# Substitutions in a minibinder against a HIT domain-containing protein

The starting design is an 87-residue helical minibinder that sits mostly against the loops of its target, a HIT domain-containing protein from Neisseriaceae.

Target: MTAQPCPICTAQNEDVLLQTPNLRVIAVHNDSGSPAFCRVIWRKHIAEMTDLSAAERGELMEMVYKVEAAMRQVFRPAKINLASLGNVVPHLHWHIIARFENDASFPAPIWANPVRKHGMTLPQDWTEQLKKLL

Starting design: RLTRREEEEIEEGWRIYQRPEFKELGGNGALPYILRKESERELRLMRAYAREQVREAEEKGSVGPGRLRQMKENLRDIEEELRRRAR

Predicted starting complex, target first:
Amino acid sequence: MTAQPCPICTAQNEDVLLQTPNLRVIAVHNDSGSPAFCRVIWRKHIAEMTDLSAAERGELMEMVYKVEAAMRQVFRPAKINLASLGNVVPHLHWHIIARFENDASFPAPIWANPVRKHGMTLPQDWTEQLKKLL
Amino acid sequence: RLTRREEEEIEEGWRIYQRPEFKELGGNGALPYILRKESERELRLMRAYAREQVREAEEKGSVGPGRLRQMKENLRDIEEELRRRAR
């Protein structure tokens, strides 16, 4: 059976910060005006964390933690949010999100209805700074 | 300089970008997949918002060149989808 195209499997023109044999880290340039965030994307089309071996789960989560640490250093946010989700496309990925008290929906998750229009200005070279730390 | 109607369209466009699918899949790589599912009206509203964001970024120099390039590519994707539907 031919799989339906997955937008994560077939994505092009991503701003890739790091790629390994099993995963990639991308910077997300969200047009909603929220703070930039990153995704750690498992390479294979696998839906759930428990579909991975313990070693694979460890590898993925260590990268998520590494991205969180880098984002804390670059952005000094009020908080990092970590979320897997995947309801729109069930291809395993984690969101690592820098949150600021003036972002569009703080303290609600970024997926909630916004309560303000503007967030913060990000450093212009933030993706290059993250690449150096990863 | 913007009319009331233009300001309202830009605001409606911004609200479309707040939808969960744009936050979960939007940004690099997945935008054309999402755009195919939007109505022509919604695409025009998204275009209005995206054009204003690019205009402000260019006039104020408020974003880095990588971000500006991405904003312009996203706008181009919307405009290309609208052009495809007009044929």

Binder helix 1 lies along target Ser32, Pro114 and Lys117, while helix 2 reaches target Arg39, Val88 and Trp111. Helix 3 meets target Pro7, and helices 4 and 5 face the target loop containing His29 and Asp31.

All structures and effects on binding are computed, not measured, and reflect a prediction model's assessment of the interface. Each design is compared with the baseline, the best design so far.

## R67Y

Q: What does R67Y do in binder helix 5?

A: The design ranks higher and becomes the baseline. Binder Arg67 hydrogen-bonds to the backbone of target His29 and Asn30 and forms a salt bridge with Asp31, whereas tyrosine only grazes this loop. Binder Glu24 gains a hydrogen bond to target His93, which may compensate, but the local contacts do not explain the improvement.

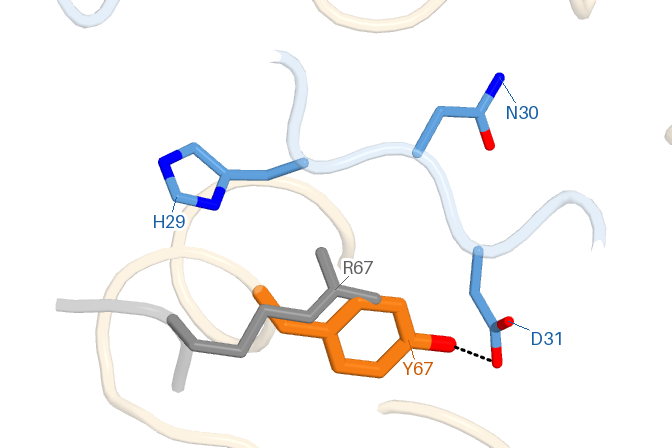
R67Y beside target His29, Asn30 and Asp31, with the old side chain gray, the new one orange and target residues blue. Throughout, dashed lines are the polar contacts of just the one model drawn; the text counts only contacts that most of the models share.

## E21W, L25V and Y67N

Q: How do E21W and L25V in helix 2 fare alongside Y67N?

A: Predicted binding is weaker, so the baseline stays. Binder Glu21 rests against target Val88, and binder Leu25 against target Ile8, Val88 and Val89. A shorter valine might cover this hydrophobic patch less well, but the design cannot be placed reliably on the target, and no single substitution can be blamed.

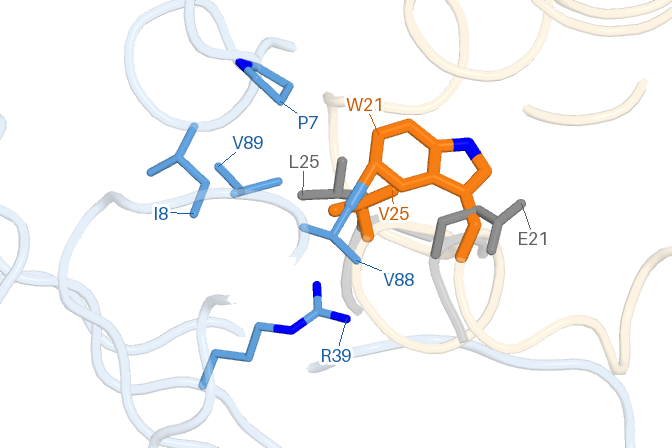
L25V and E21W near target Ile8, Val88 and Val89.

## W14R and M71L

Q: What follows from W14R in helix 1 and M71L in helix 5?

A: The design ranks far lower. Binder Trp14 lies against target Pro114 and Lys117, while binder Met71 has only marginal contact. Trading a broad ring for a positive charge beside a lysine is a plausible cause, though the new binding geometry is uncertain.

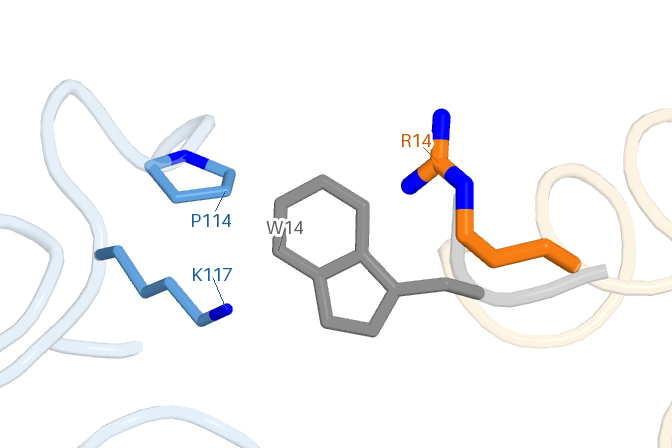
W14R beside target Pro114 and Lys117.

## A30T, Y67R and E73Q

Q: What happens with A30T in helix 3 plus Y67R and E73Q in helix 5?

A: The combination is expected to enhance affinity and is carried forward. Binder Thr30, larger than alanine, reaches target Ile8 as well as Pro7, and binder Gln73 sits more fully against target Asn13. The restored Arg67 hydrogen-bonds to target His29 and Asn30. Since tyrosine alone outranks arginine in the starting design, the gain may come from the other substitutions or the changed context.

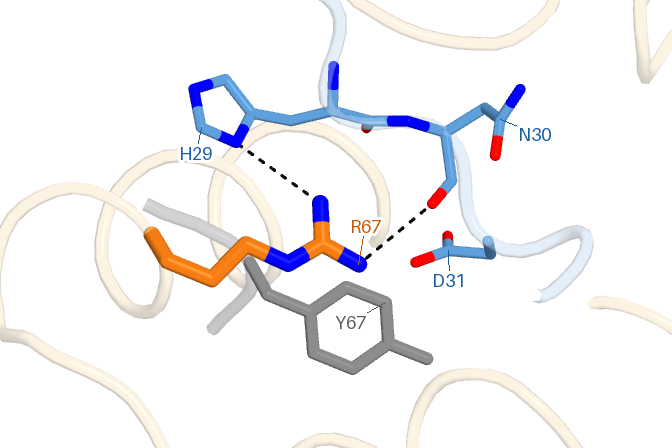
Y67R beside target His29, Asn30 and Asp31.

## N28D and S62N

Q: How do the loop substitutions N28D and S62N compare with the baseline?

A: Predicted binding is much weaker. Binder Asn28 hydrogen-bonds to the backbone of target Ala27 and His29; aspartate instead forms a salt bridge with target Arg39. Binder position 62 remains peripheral. Aspartate lacks asparagine's hydrogen-bond donor, and the new charge pair apparently does not make up for it.

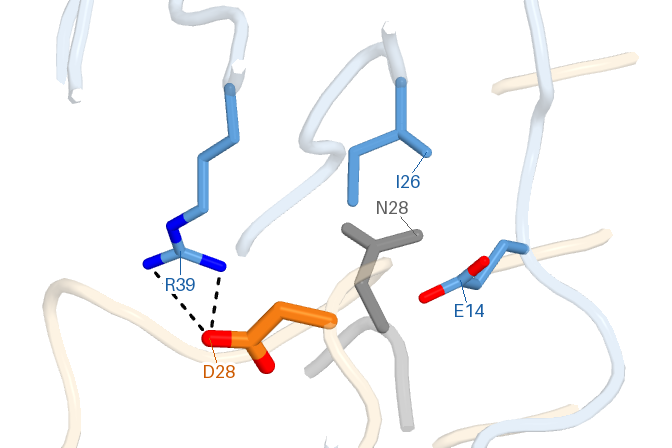
N28D near target Glu14, Ile26 and Arg39, with the old binder laid onto the new pose.

## E21Q and M71E

Q: Where does a design with E21Q and M71E rank?

A: It ranks lower. Before and after, these positions only brush target Val88 and Asp31, respectively. Elsewhere, binder Tyr17 and Gln18 lose their hydrogen bonds to target Ser32. A new negative charge near target Asp31 might disturb that region, but the substitutions are not tested separately.

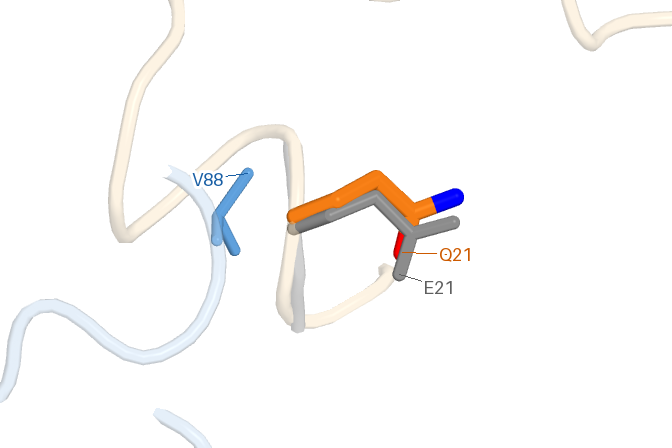
E21Q beside target Val88.

## N28Y

Q: What is the effect of N28Y alone?

A: It is expected to reduce affinity sharply. Tyrosine gives up the hydrogen bonds to the backbone of target Ala27 and His29 and merely skims Glu14, His29 and Asn30. This isolates binder position 28 and suggests that a compact amide fits where a bulky ring does not.

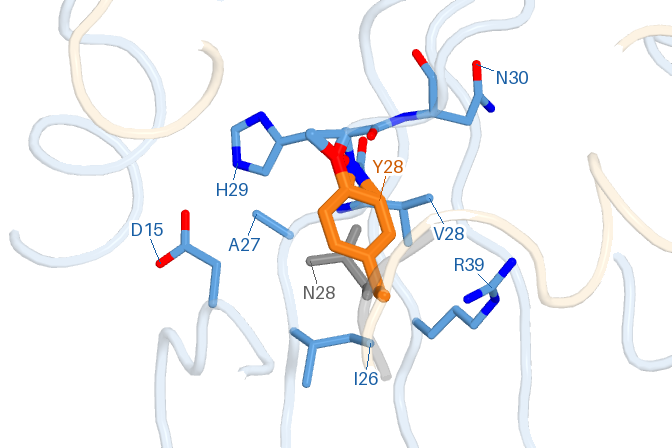
N28Y near target Ile26, Ala27, Val28 and His29.

## A50M and Q73K

Q: What comes of A50M in helix 4 together with Q73K?

A: Predicted binding is about the same, and neither is kept. Binder Met50 reaches target Asp31 better than alanine, and binder Lys73 preserves contact with target Asn13. Binder Asn74 gains a hydrogen bond to target Asp31, while binder Arg67 loses its bond to the side chain of target His29. These changes may cancel out.

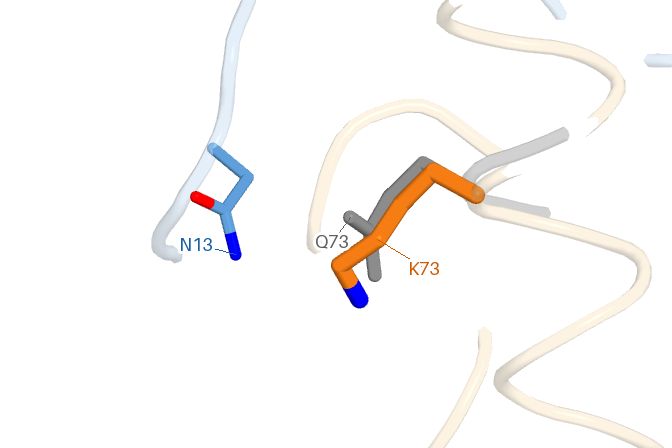
Q73K beside target Asn13.

## Y17Q and I34L

Q: How does the design fare with Y17Q in helix 1 and I34L in helix 3?

A: It ranks higher and becomes the baseline. Like tyrosine, binder Gln17 touches target Asp31 and Ser32 and hydrogen-bonds to Ser32 through its own backbone. Binder position 34 has no consistent target contact either way. Apart from a new hydrogen bond between binder Asn74 and target Asp31, the contacts offer little explanation.

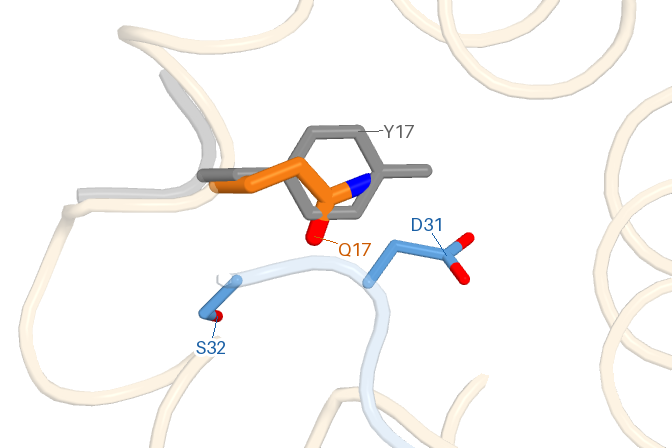
Y17Q beside target Asp31 and Ser32.

## P20L and S62I

Q: What do P20L in helix 2 and S62I in a loop do?

A: Together they rank far lower. Binder Pro20 and Ser62 make only glancing contact with target Trp111 and Gln124, respectively, and the new design has no dependable placement. Losing proline could alter the shape of helix 2, but the contacts do not settle the cause.

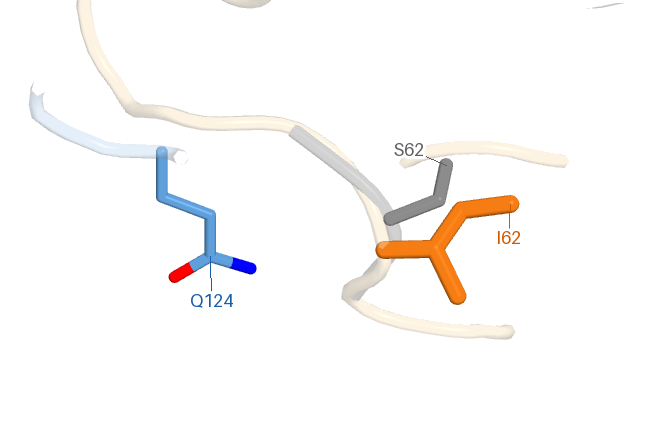
S62I beside target Gln124.

## Y33V and G64S

Q: What is the result of Y33V in helix 3 with G64S in a loop?

A: A large drop in affinity is expected. Binder Tyr33 spans target Gln4, Pro7 and Val89, whereas valine reaches only Pro7. Binder Ser64 adds hydrogen bonding to the backbone of target Gln124. The lost aromatic surface may outweigh that addition, although replacing a flexible glycine could carry its own cost.

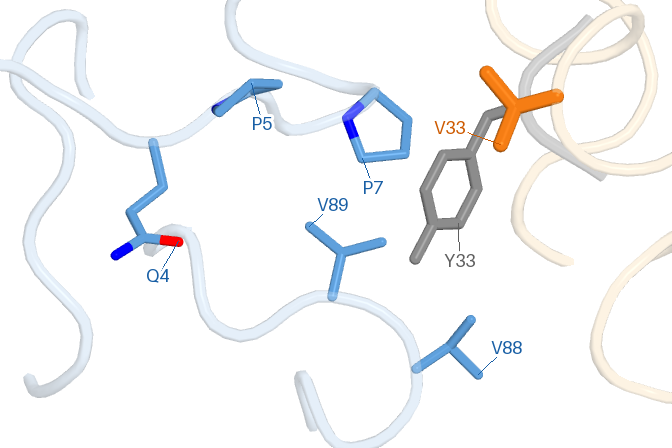
Y33V near target Gln4, Pro7 and Val89.

## K23R and N28L

Q: How does K23R in helix 2 perform when paired with N28L?

A: The design ranks far below the baseline. Binder Lys23 hydrogen-bonds to the backbone of target Ile110 and Ala112 and lies against Trp111. Arginine keeps Ile110 and adds Ser34 but loses the others. Binder Leu28, with no polar side-chain group, loses the bonds to target Ala27 and His29. Given N28Y, that loss might suffice, so the effect of K23R remains open.

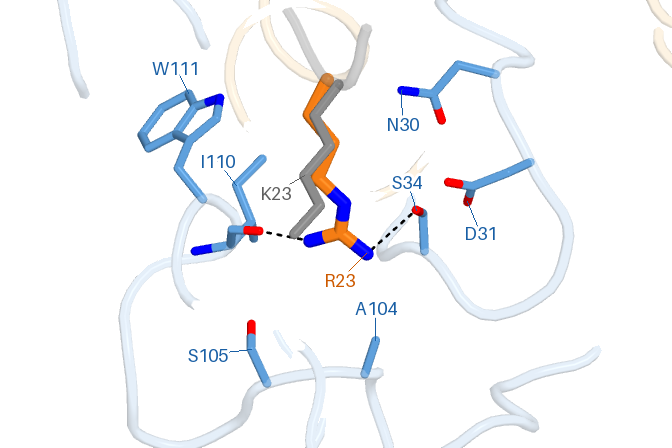
K23R near target Ser34, Ile110 and Trp111.

## Q17M and T30S

Q: What happens when Q17M accompanies T30S?

A: Predicted binding weakens greatly. Binder Met17 loses target Ser32 and retains only faint contact with Asp31. Binder Ser30, lacking threonine's methyl group, loses target Ile8 and hardly reaches Pro7. Binder Asn28 also lets go of target His29, so loosening at several sites may be responsible.

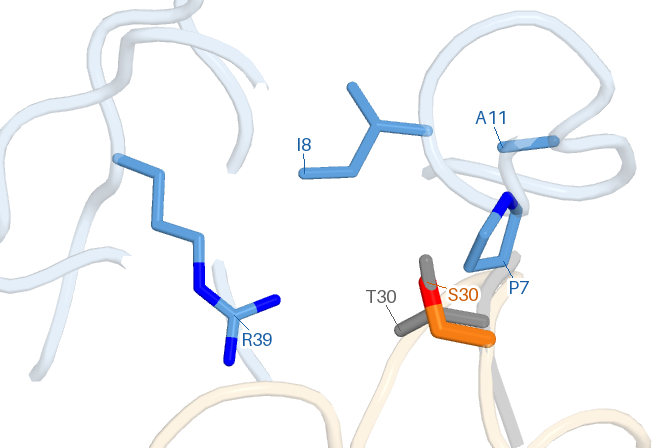
T30S near target Pro7 and Ile8.

## E24R and R67D

Q: What do the charge reversals E24R and R67D produce?

A: They are expected to reduce affinity greatly. In the baseline, binder Glu24 of helix 2 contacts target Val88, His93 and His95, with its backbone bonded to Arg39, and binder Arg67 holds target His29 and Asn30. No trustworthy arrangement emerges for the new design. Repulsion is conceivable at either site, from target Arg39 or Asp31, respectively.

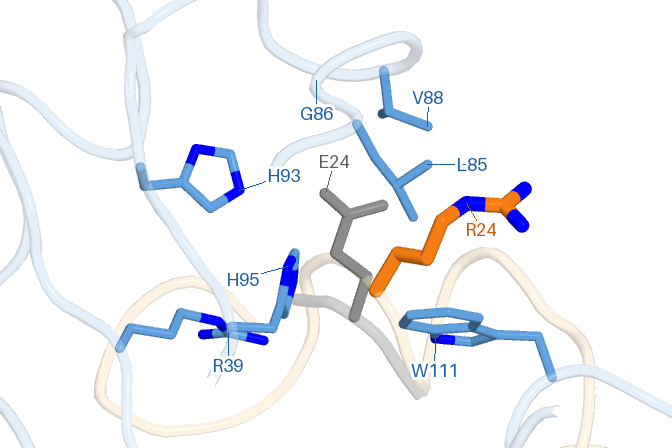
E24R near target Arg39, Val88, His93 and His95.

## Q17F and Q70R

Q: Where does Q17F combined with Q70R in helix 5 rank?

A: Predicted binding is stronger, and both enter the baseline. Binder Arg70 keeps glutamine's contacts with target Asp15 and His29, adding a salt bridge to Asp15 and a hydrogen bond to the Asn13 backbone. Binder Phe17 retains contact with target Asp31 and the backbone bond to Ser32. The new charge pair is a likely contributor, though its share is not isolated.

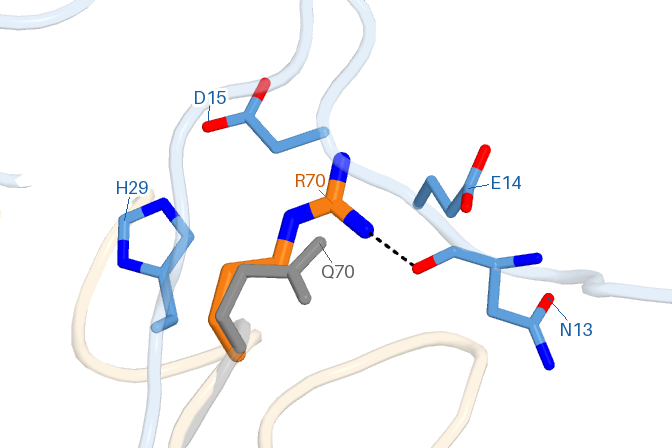
Q70R near target Asn13, Asp15 and His29.

## E24M

Q: What does E24M do on its own?

A: The ranking is essentially unchanged, so the baseline stays. Binder Glu24 now touches target Leu85 and Val88 and hydrogen-bonds to the backbone of Gly86 and Asn87. Methionine instead settles against target His95, Ile110 and Trp111, keeping its backbone bond to Arg39. Nonpolar contact appears able to replace the polar bonds here.

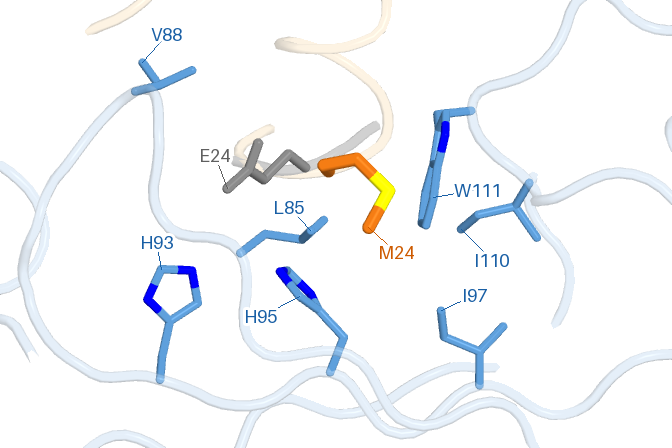
E24M near target Val88, His95, Ile110 and Trp111.

## What the predictions favor

The best design overall carries Y17F, A30T, I34L, Q70R and E73Q relative to the start. It ranks far higher than the starting design, and its interface is predicted with confidence.

Best design: RLTRREEEEIEEGWRIFQRPEFKELGGNGTLPYLLRKESERELRLMRAYAREQVREAEEKGSVGPGRLRRMKQNLRDIEEELRRRAR

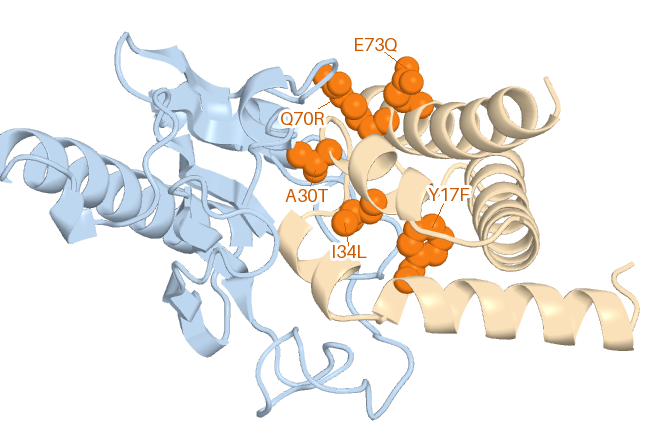
The whole final complex, with the target pale blue, the binder pale orange and side chains that differ from the start as orange spheres.

The predictions most clearly favor asparagine at binder position 28, beside the target backbone around His29. Every design with aspartate, tyrosine or leucine there ranks far lower.

Other preferences rest on combined substitutions and are less certain. Binder Leu25, Thr30 and Tyr33 supply nonpolar surface for target Pro7, Ile8, Val88 and Val89, and designs that shorten them rank lower. The predictions also favor binder Trp14 against target Pro114, binder Lys23 bonding to the backbone around target Trp111, and binder Arg70 opposite target Asp15.

Some binder positions allow a choice: glutamine or phenylalanine at 17, glutamate or methionine at 24, and arginine or tyrosine at 67, depending on context. The predictions argue against reversing the charges at 24 and 67 together, and suggest caution in replacing binder Pro20 or Gly64 or adding an acidic side chain near target Asp31.